# Remodeling a Two-Helix Minibinder Against a Nucleotidyltransferase Domain Protein

The target is a nucleotidyltransferase domain protein from Methanotrichaceae.

Target sequence: MLSELLSSEERIRLLRYALTTAPVTVTEAARAVAVNKGLASRYLALLVEEGYLKRAGRDFYTIDDPKTRSLKAFLNIEALDDKVHLPDWAIGIGLYGSWATGTNASESDLDLWLLVEEIGPETELEVARLERDLSAAMGCEATILVLTMDKLAALREEDFPFYMSLMREAKTLAGESLEP

Starting binder sequence: SLTEEEKDYFEYRLARLYRRYLRLRRRADDDDDDDDDDRRNRRQRRRVREMMHDVASFYYRALRA

Predicted structure:
């Protein structure tokens, strides 16, 4: 039941870890999240019962279905809620790629888009600073795709498959969206 | 002109883009990938290369100033 999945901070940490790091063992999850093995064991078994994991021997594997992807995407946005802020020189900031679709693995880059009015002399410097600070805050590699309306138009003309995937996957975290 | 801290920011960003490019290259060498995964990988590699080019071009111009 959903209430059992989200009933404590320890369970939410186990949930994030298990859904992102699979395959995982009870011992690995307990160590990574700093909880006792009994809690980790019962919780991973609950995730199997609820249809988010599948067990094979001592390994637990993530089930890749719409329900699991939706939960992962929600947890990803929640993790970013107090870390990602719209710079006052930018129009909008958000996600694309695997964190946006809930298909991220432990080695996945955190892909962000940043919509700016125009790219000036200091824009790439400010983006590099933001990217480094966010990577440190999240403990993963963050990569920021800098966009203007002109760059979006150019993508549409010159790399339509990427443009379509971007428009399809994008999730706005703050400010204006990429969709008209 | 760029300060040492500003150079560190640019070098960090370029290094990260390069490491991402290398990871994508390793995945492309996996014979088990299907056609959709190959197309996504090629698009991602192209995008990363273009980002690297843009950042490097700006960094190089800023160093000459």

The structures and binding effects described here all come from computation; none has been measured in a laboratory.

## 1. E6D and F58M

E6D together with F58M is likely an improvement on the starting design, and the pair becomes the current lead. The two changes sit far apart in sequence, one near the start of the binder's helix 1 and the other late in helix 2.

Glu6 rests against the target's Leu125. Asp6 keeps that contact in the model and adds a salt bridge to the target's Arg129. Phe58 lies against the target's Pro121 and Glu124, while Met58 shifts to Ile119, Gly120 and Pro121. Nearby, binder Phe10 picks up a contact with Pro121, but Arg16 loses a hydrogen bond to Thr143 and Arg23 loses a salt bridge to Glu141. Methionine keeps position 58 nonpolar, which probably suits Ile119 and Pro121. Because the changes arrive together, neither can be given the credit.

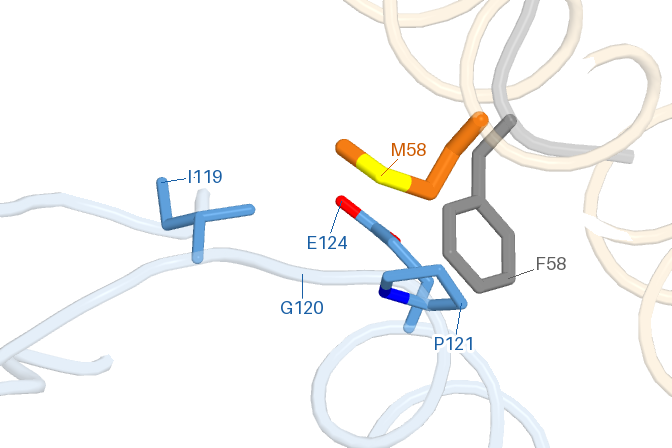
Close-up of F58M near the target's Ile119, Gly120, Pro121 and Glu124, with the old side chain in gray, the new one in orange and the target's residues in blue. Each close-up shows one of several predicted models, with close polar atoms joined by dashes; the description keeps to bonds found in a majority of the models.

## 2. F10G

F10G is likely, relative to the current lead, strongly detrimental to binding the target, so the lead stands. This is a single change, and the loss belongs to it alone.

Phe10, in helix 1 of the binder, lies against the target's Pro121, Glu124 and Leu125. Glycine has no side chain with which to replace any of that. The model no longer places this part of the binder reliably, so there are no new contacts to read. The likely reason is the loss of a large nonpolar surface that had been covering Pro121 and Leu125.

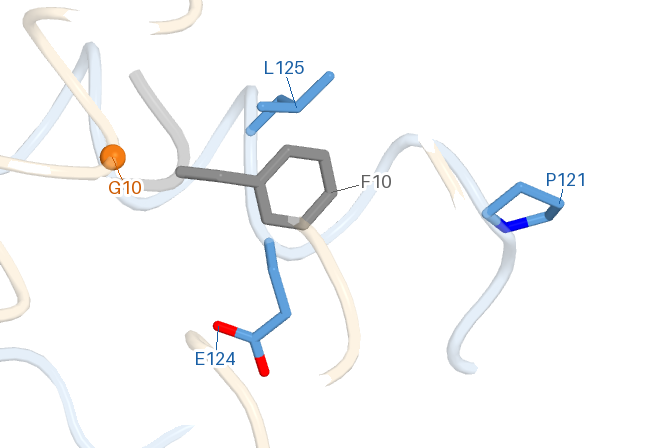
Close-up of F10G near the target's Pro121, Glu124 and Leu125.

## 3. R16L and V55T

With R16L and V55T in place, predicted binding stays level, and the lead is unchanged.

Arg16, in helix 1, is one of the busiest residues in the modelled interface. It forms salt bridges with the target's Glu131 and Glu141, and hydrogen bonds to Ser135 and to the backbone of Ala142. Leu16 gives up all of these polar interactions and simply rests against Glu131 and Glu141. In helix 2, Val55 has only slight contact with the target's Glu124, whereas Thr55 forms a hydrogen bond to it. Arg23 also regains a salt bridge to Glu141, while Ala62 loses its contact with Pro121.

Arg23 may partly make up for the charge lost at position 16, since it supplies a positive group to the same glutamate. The contacts alone do not prove that this is why the result is level.

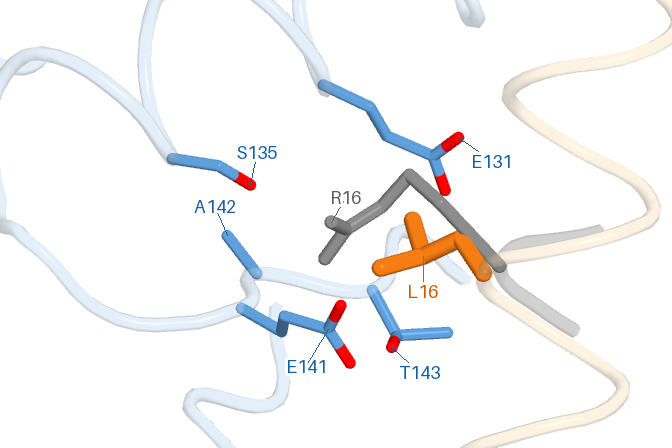
Close-up of R16L near the target's Glu131, Ser135, Glu141, Ala142 and Thr143.

## 4. R13A and Q44R

Bottom line on R13A with Q44R: much poorer predicted binding. The current lead is kept.

Arg13 sits in the middle of the helix 1 contact surface. Its side chain forms salt bridges with the target's Glu124 and Glu131, touches Val127 and Ala128, and hydrogen-bonds to the backbone of Ile144. Alanine is too short and too uncharged to do any of this. Gln44, in helix 2, has only a light contact with the target's Asp111 beforehand. With both changes made, neither residue has a trustworthy position in the model.

Losing a positive charge between two glutamates is a plausible cause. Still, Q44R is present too, and this variant cannot separate them.

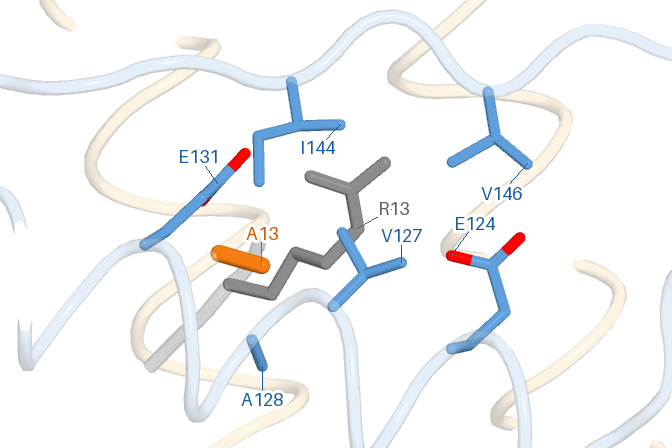
Close-up of R13A near the target's Glu124, Val127, Ala128, Glu131, Ile144 and Val146.

## 5. R13M and A62Q

R13M combined with A62Q is predicted to be highly unfavorable for binding, and the lead does not move.

This variant returns to Arg13 with a longer replacement. Methionine has considerable length and nonpolar surface, but no charge to offer the target's Glu124 and Glu131. In helix 2, Ala62 makes a small contact with the target's Pro121, and glutamine puts a larger, polar side chain there. Once again the model gives no dependable placement for either new residue.

The missing positive charge is the likelier explanation, as it is common to both replacements tried at position 13. Each came with a second change, however, so the inference is strong rather than settled.

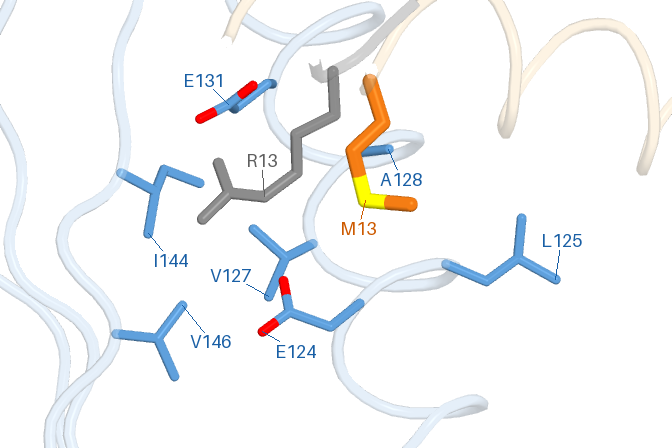
Close-up of R13M near the target's Glu124, Leu125, Val127, Ala128, Glu131, Ile144 and Val146.

## 6. R40A and R43K

R40A with R43K is likely a wash, and the current lead carries on.

Both positions are in the first half of helix 2. Arg40 forms a salt bridge with the target's Glu169 but also lies near Arg168, which has the same charge. Ala40 has no lasting contact with the target. Arg43 rests on Pro161 and Phe162; Lys43 keeps Pro161, gives up Phe162, and forms a hydrogen bond to Ser165, while its own charge now sits close to Arg168.

The salt bridge from Arg40 may be worth little overall, because the attraction to Glu169 is offset by repulsion from Arg168.

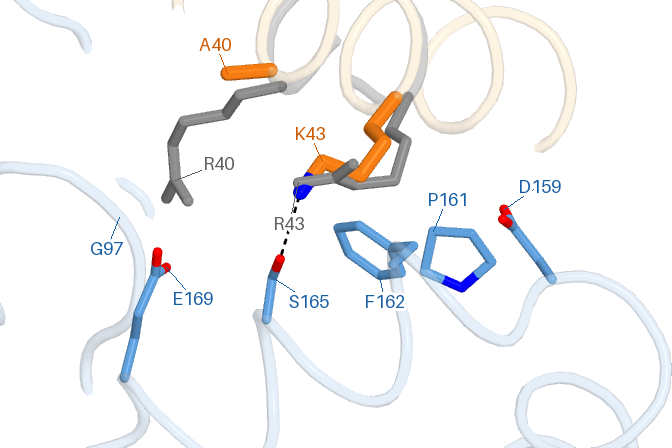
Close-up of R43K and R40A near the target's Gly97, Asp159, Pro161, Phe162, Ser165 and Glu169.

## 7. M51K

M51K is likely, relative to the current lead, severely detrimental to binding the target. It is the only change here, and it is not carried forward.

Met51, near the middle of helix 2, lies against the target's Leu145. Lys51 finds no lasting partner on the target. The disturbance spreads beyond this position in the model: Arg20 loses its contact with Asp109, Arg40 its salt bridge to Glu169, and Met58 its contact with Ile119.

The likely problem is polarity. Lysine brings a charge to a spot where the neighboring target side chain is nonpolar and offers nothing to pair with it.

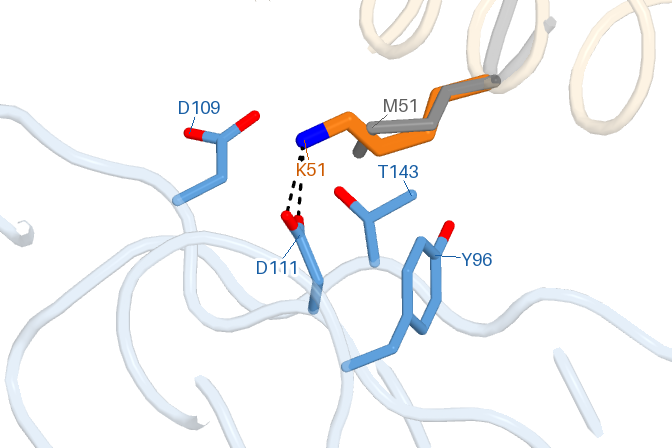
Close-up of M51K, with the old binder laid onto the new pose, near the target's Tyr96, Asp109, Asp111 and Thr143.

## 8. D6E and R43K

With D6E and R43K in place, predicted binding stays level, so the lead remains as it was.

D6E restores the starting residue at position 6. Glu6 keeps the contact with the target's Leu125 but loses the salt bridge that Asp6 makes with Arg129. Lys43 behaves as it did before, holding Pro161, leaving Phe162 and hydrogen-bonding to Ser165 near the like-charged Arg168. Binder Arg19 also loses a salt bridge to Glu141.

Both changes preserve charge, which may be why the effect is so small. The result also suggests that the Asp6 salt bridge to Arg129 is not a major contributor.

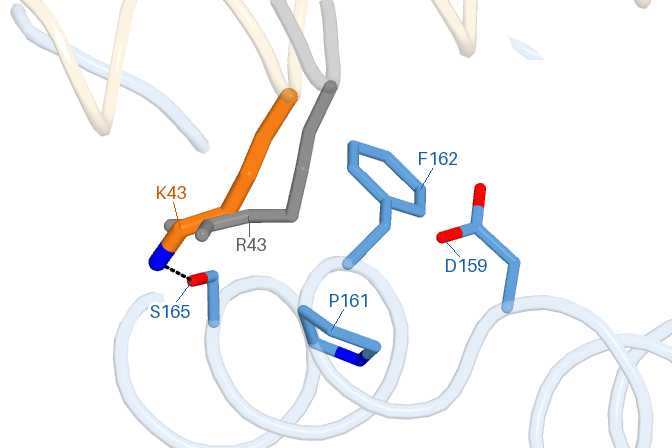
Close-up of R43K near the target's Asp159, Pro161, Phe162 and Ser165.

## 9. D6E and R16Y

Bottom line on D6E with R16Y: far poorer predicted binding. Neither change is kept.

At position 6, glutamate again replaces aspartate. At position 16, tyrosine replaces the arginine that bridges the target's Glu131 and Glu141 and hydrogen-bonds to Ser135 and to the backbone of Ala142. The model cannot settle on a reliable position for either new residue.

Lost charge is not a sufficient explanation, since uncharged Leu16 is tolerated in an earlier pairing. Tyrosine's bulky, rigid ring may simply fit poorly here. D6E looks the less likely culprit, having been level alongside R43K, though this variant does not isolate R16Y.

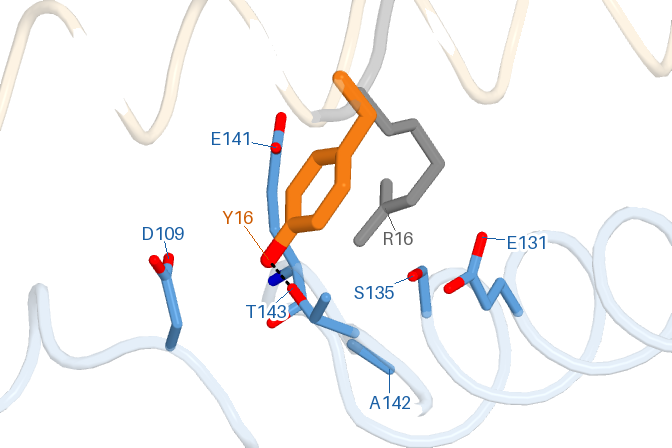
Close-up of R16Y near the target's Asp109, Glu131, Ser135, Glu141, Ala142 and Thr143.

## 10. R16K and R43F

R16K paired with R43F is predicted to be neutral for binding, and the current lead stays in place.

Lys16 retains much of what Arg16 does. It touches the target's Glu131 and Glu141, keeps the salt bridge to Glu131 and the hydrogen bond to the backbone of Ala142, and exchanges the hydrogen bond to Ser135 for one to Thr143. The salt bridge to Glu141 is gone. Phe43 stays on Pro161 but no longer reaches Phe162. Elsewhere, Tyr9 loses a hydrogen bond to Arg132, and Arg40 its salt bridge to Glu169.

Lysine's positive charge still suits this acidic patch, which probably helps to keep the result level.

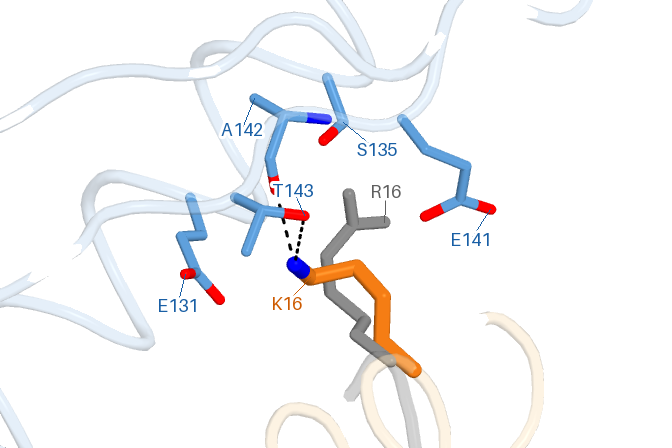
Close-up of R16K near the target's Glu131, Ser135, Glu141, Ala142 and Thr143.

## 11. M58L

M58L is likely an improvement, and it becomes part of the current lead. As a single change, it accounts for the gain by itself.

Met58 contacts the target's Ile119, Gly120 and Pro121. In the model, Leu58 instead touches Gly120 and Glu124. That is not a longer list of contacts, so the contacts do not clearly explain the gain. One possibility is that leucine, being less flexible than methionine, gives up less freedom on binding.

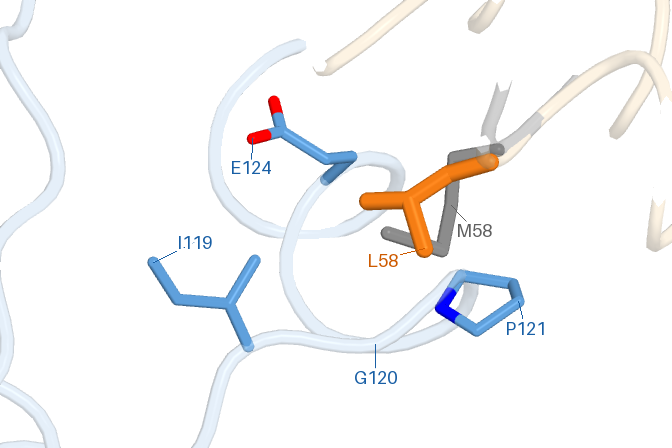
Close-up of M58L near the target's Ile119, Gly120, Pro121 and Glu124.

## 12. R43Q and D54P

R43Q with D54P is likely, relative to the current lead, heavily detrimental to binding the target. The lead is retained.

Gln43 keeps the contact with the target's Pro161 that Arg43 makes. Position 54 changes far more: Asp54 forms a salt bridge with the target's Lys151, while Pro54 has only a faint contact with Glu124. Arg16 and Arg23 both gain interactions with Glu141, yet these do not rescue the variant.

D54P is the stronger suspect, because proline tends to disrupt a helix and this one falls within helix 2. With R43Q alongside, that remains an inference.

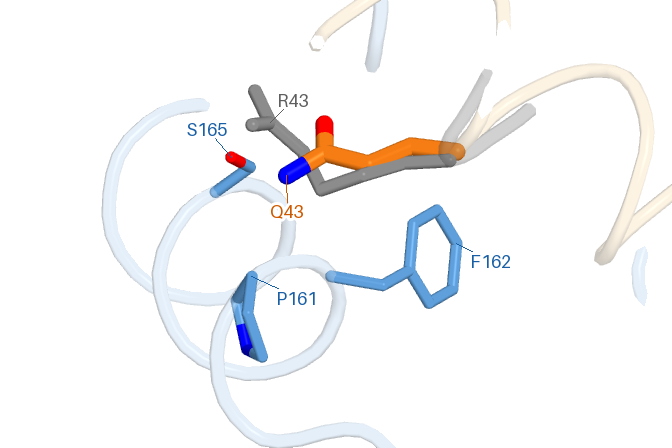
Close-up of R43Q near the target's Pro161, Phe162 and Ser165.

## 13. Y9L and D38G

With Y9L and D38G in place, predicted binding rises, and both changes join the current lead.

Tyr9, in helix 1, lies against the target's Ala128, Arg129 and Arg132. Leu9 keeps the first two, releases Arg132 and gains Leu125. Position 38, near the start of helix 2, has no lasting contact with the target either before or after the change.

A nonpolar leucine probably suits Leu125 and Ala128. The contacts therefore point toward Y9L, but an indirect effect of D38G cannot be excluded.

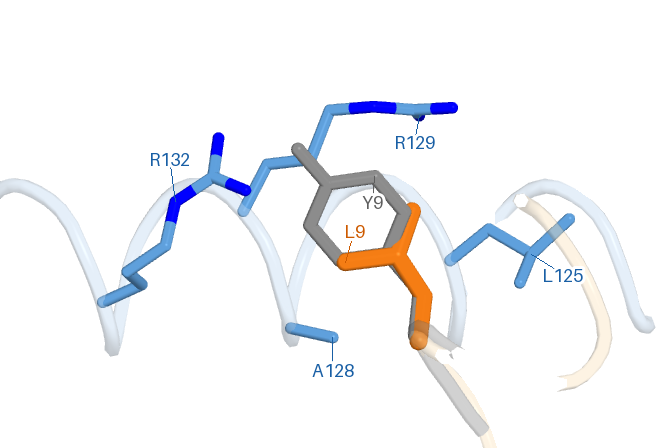
Close-up of Y9L near the target's Leu125, Ala128, Arg129 and Arg132.

## 14. R20K and R40K

Bottom line on R20K with R40K: predicted binding unaffected. The current lead is not replaced.

Arg20, in helix 1, forms salt bridges with the target's Asp109 and Asp111. Lys20 preserves both and also touches Thr143. Lys40 loses the salt bridge that Arg40 makes with Glu169, and Gln44 loses a hydrogen bond to Tyr96.

At position 20, keeping the positive charge is probably what matters, since two aspartates lie opposite.

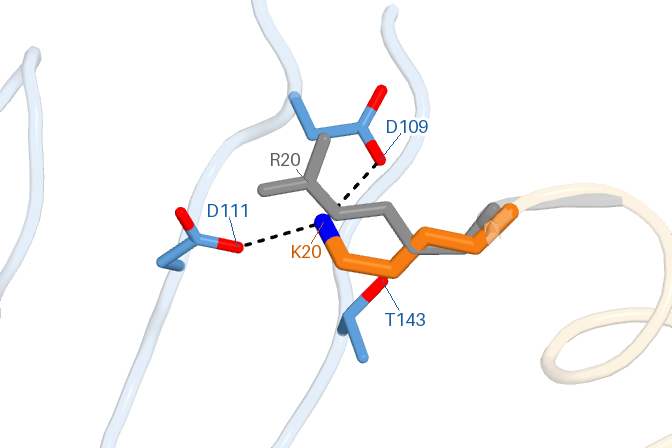
Close-up of R20K near the target's Asp109, Asp111 and Thr143.

## 15. L58S

L58S is predicted to be unfavorable for binding, and the lead keeps its leucine. No other change is involved.

Leu58 rests on the target's Gly120, Pro121 and Glu124. Ser58 stays near the same three residues but contacts them only weakly. Arg23 also loses a contact with Glu141, and Val55 one with Glu124. Serine is smaller and more polar than leucine, so it probably covers this surface less well.

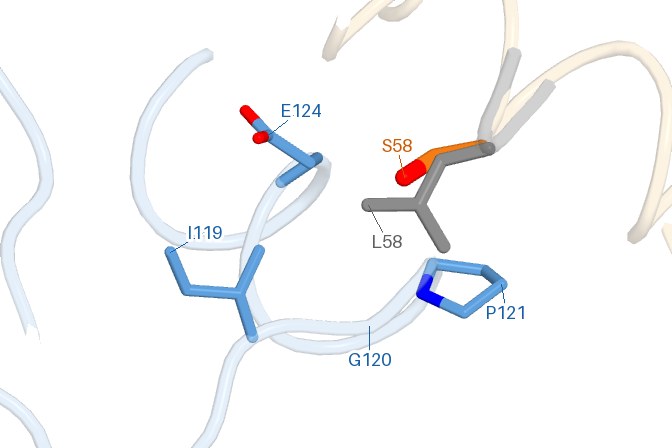
Close-up of L58S near the target's Ile119, Gly120, Pro121 and Glu124.

## 16. Y12Q and L17I

Y12Q with L17I is likely a wash, and the current lead is left unchanged.

Tyr12 lies against the target's Arg132, whereas Gln12 has only slight contact with it. Leu17 is at the edge of the interface, near Thr143, and Ile17 makes no lasting contact. Arg16 gains a contact with Arg132 but loses its hydrogen bonds to Ser135 and to the backbone of Ala142. Arg47 gains Leu155, and Gln44 loses Tyr96. These gains and losses may roughly cancel.

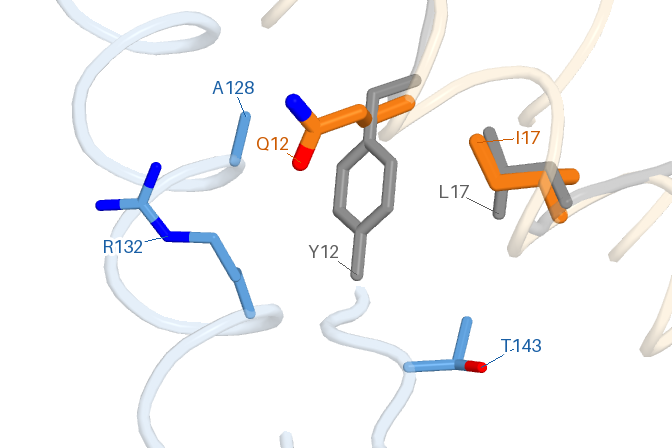
Close-up of Y12Q and L17I near the target's Ala128, Arg132 and Thr143.

## The best design

The best design overall is the lead established by variant 13. It differs from the start by E6D, Y9L, D38G and F58L, and its predicted binding is far better.

Final binder sequence: SLTEEDKDLFEYRLARLYRRYLRLRRRADDDDDDDDDGRRNRRQRRRVREMMHDVASLYYRALRA

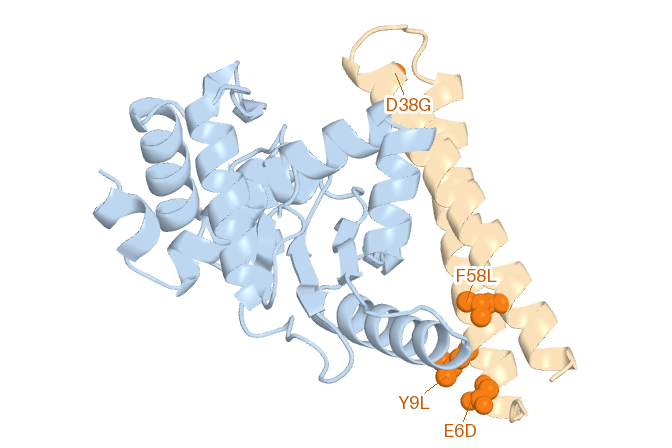
The whole final complex, with the target in pale blue, the binder in pale orange and the side chains that differ from the start shown as orange spheres.

## What this target wants from a binder

The predictions favor a nonpolar strip across both helices. Position 10 needs a large nonpolar side chain against Pro121 and Leu125, and position 51 should stay nonpolar beside Leu145. Position 58 favors leucine over methionine and serine. Leucine also looks promising at position 9, though it was tried only together with D38G.

Around that strip, the target's acidic residues call for positive charge. Arginine at position 13 appears central, facing Glu124 and Glu131, although both replacements came with companion changes. Position 20 accepts arginine or lysine opposite Asp109 and Asp111. Position 16 is more forgiving than its many contacts suggest: lysine and leucine hold level, while tyrosine appears in a variant that fares far worse.

Other positions leave more freedom. Aspartate and glutamate look nearly interchangeable at position 6, and positions 40 and 43 tolerate several substitutions. What the predictions advise against is removing the large side chain at 10, placing a charge at 51, putting a small polar residue at 58 and, more tentatively, introducing proline at 54 within helix 2. Counting contacts is not enough: some salt bridges can vanish at little predicted cost, while one misplaced side chain can undo the interface.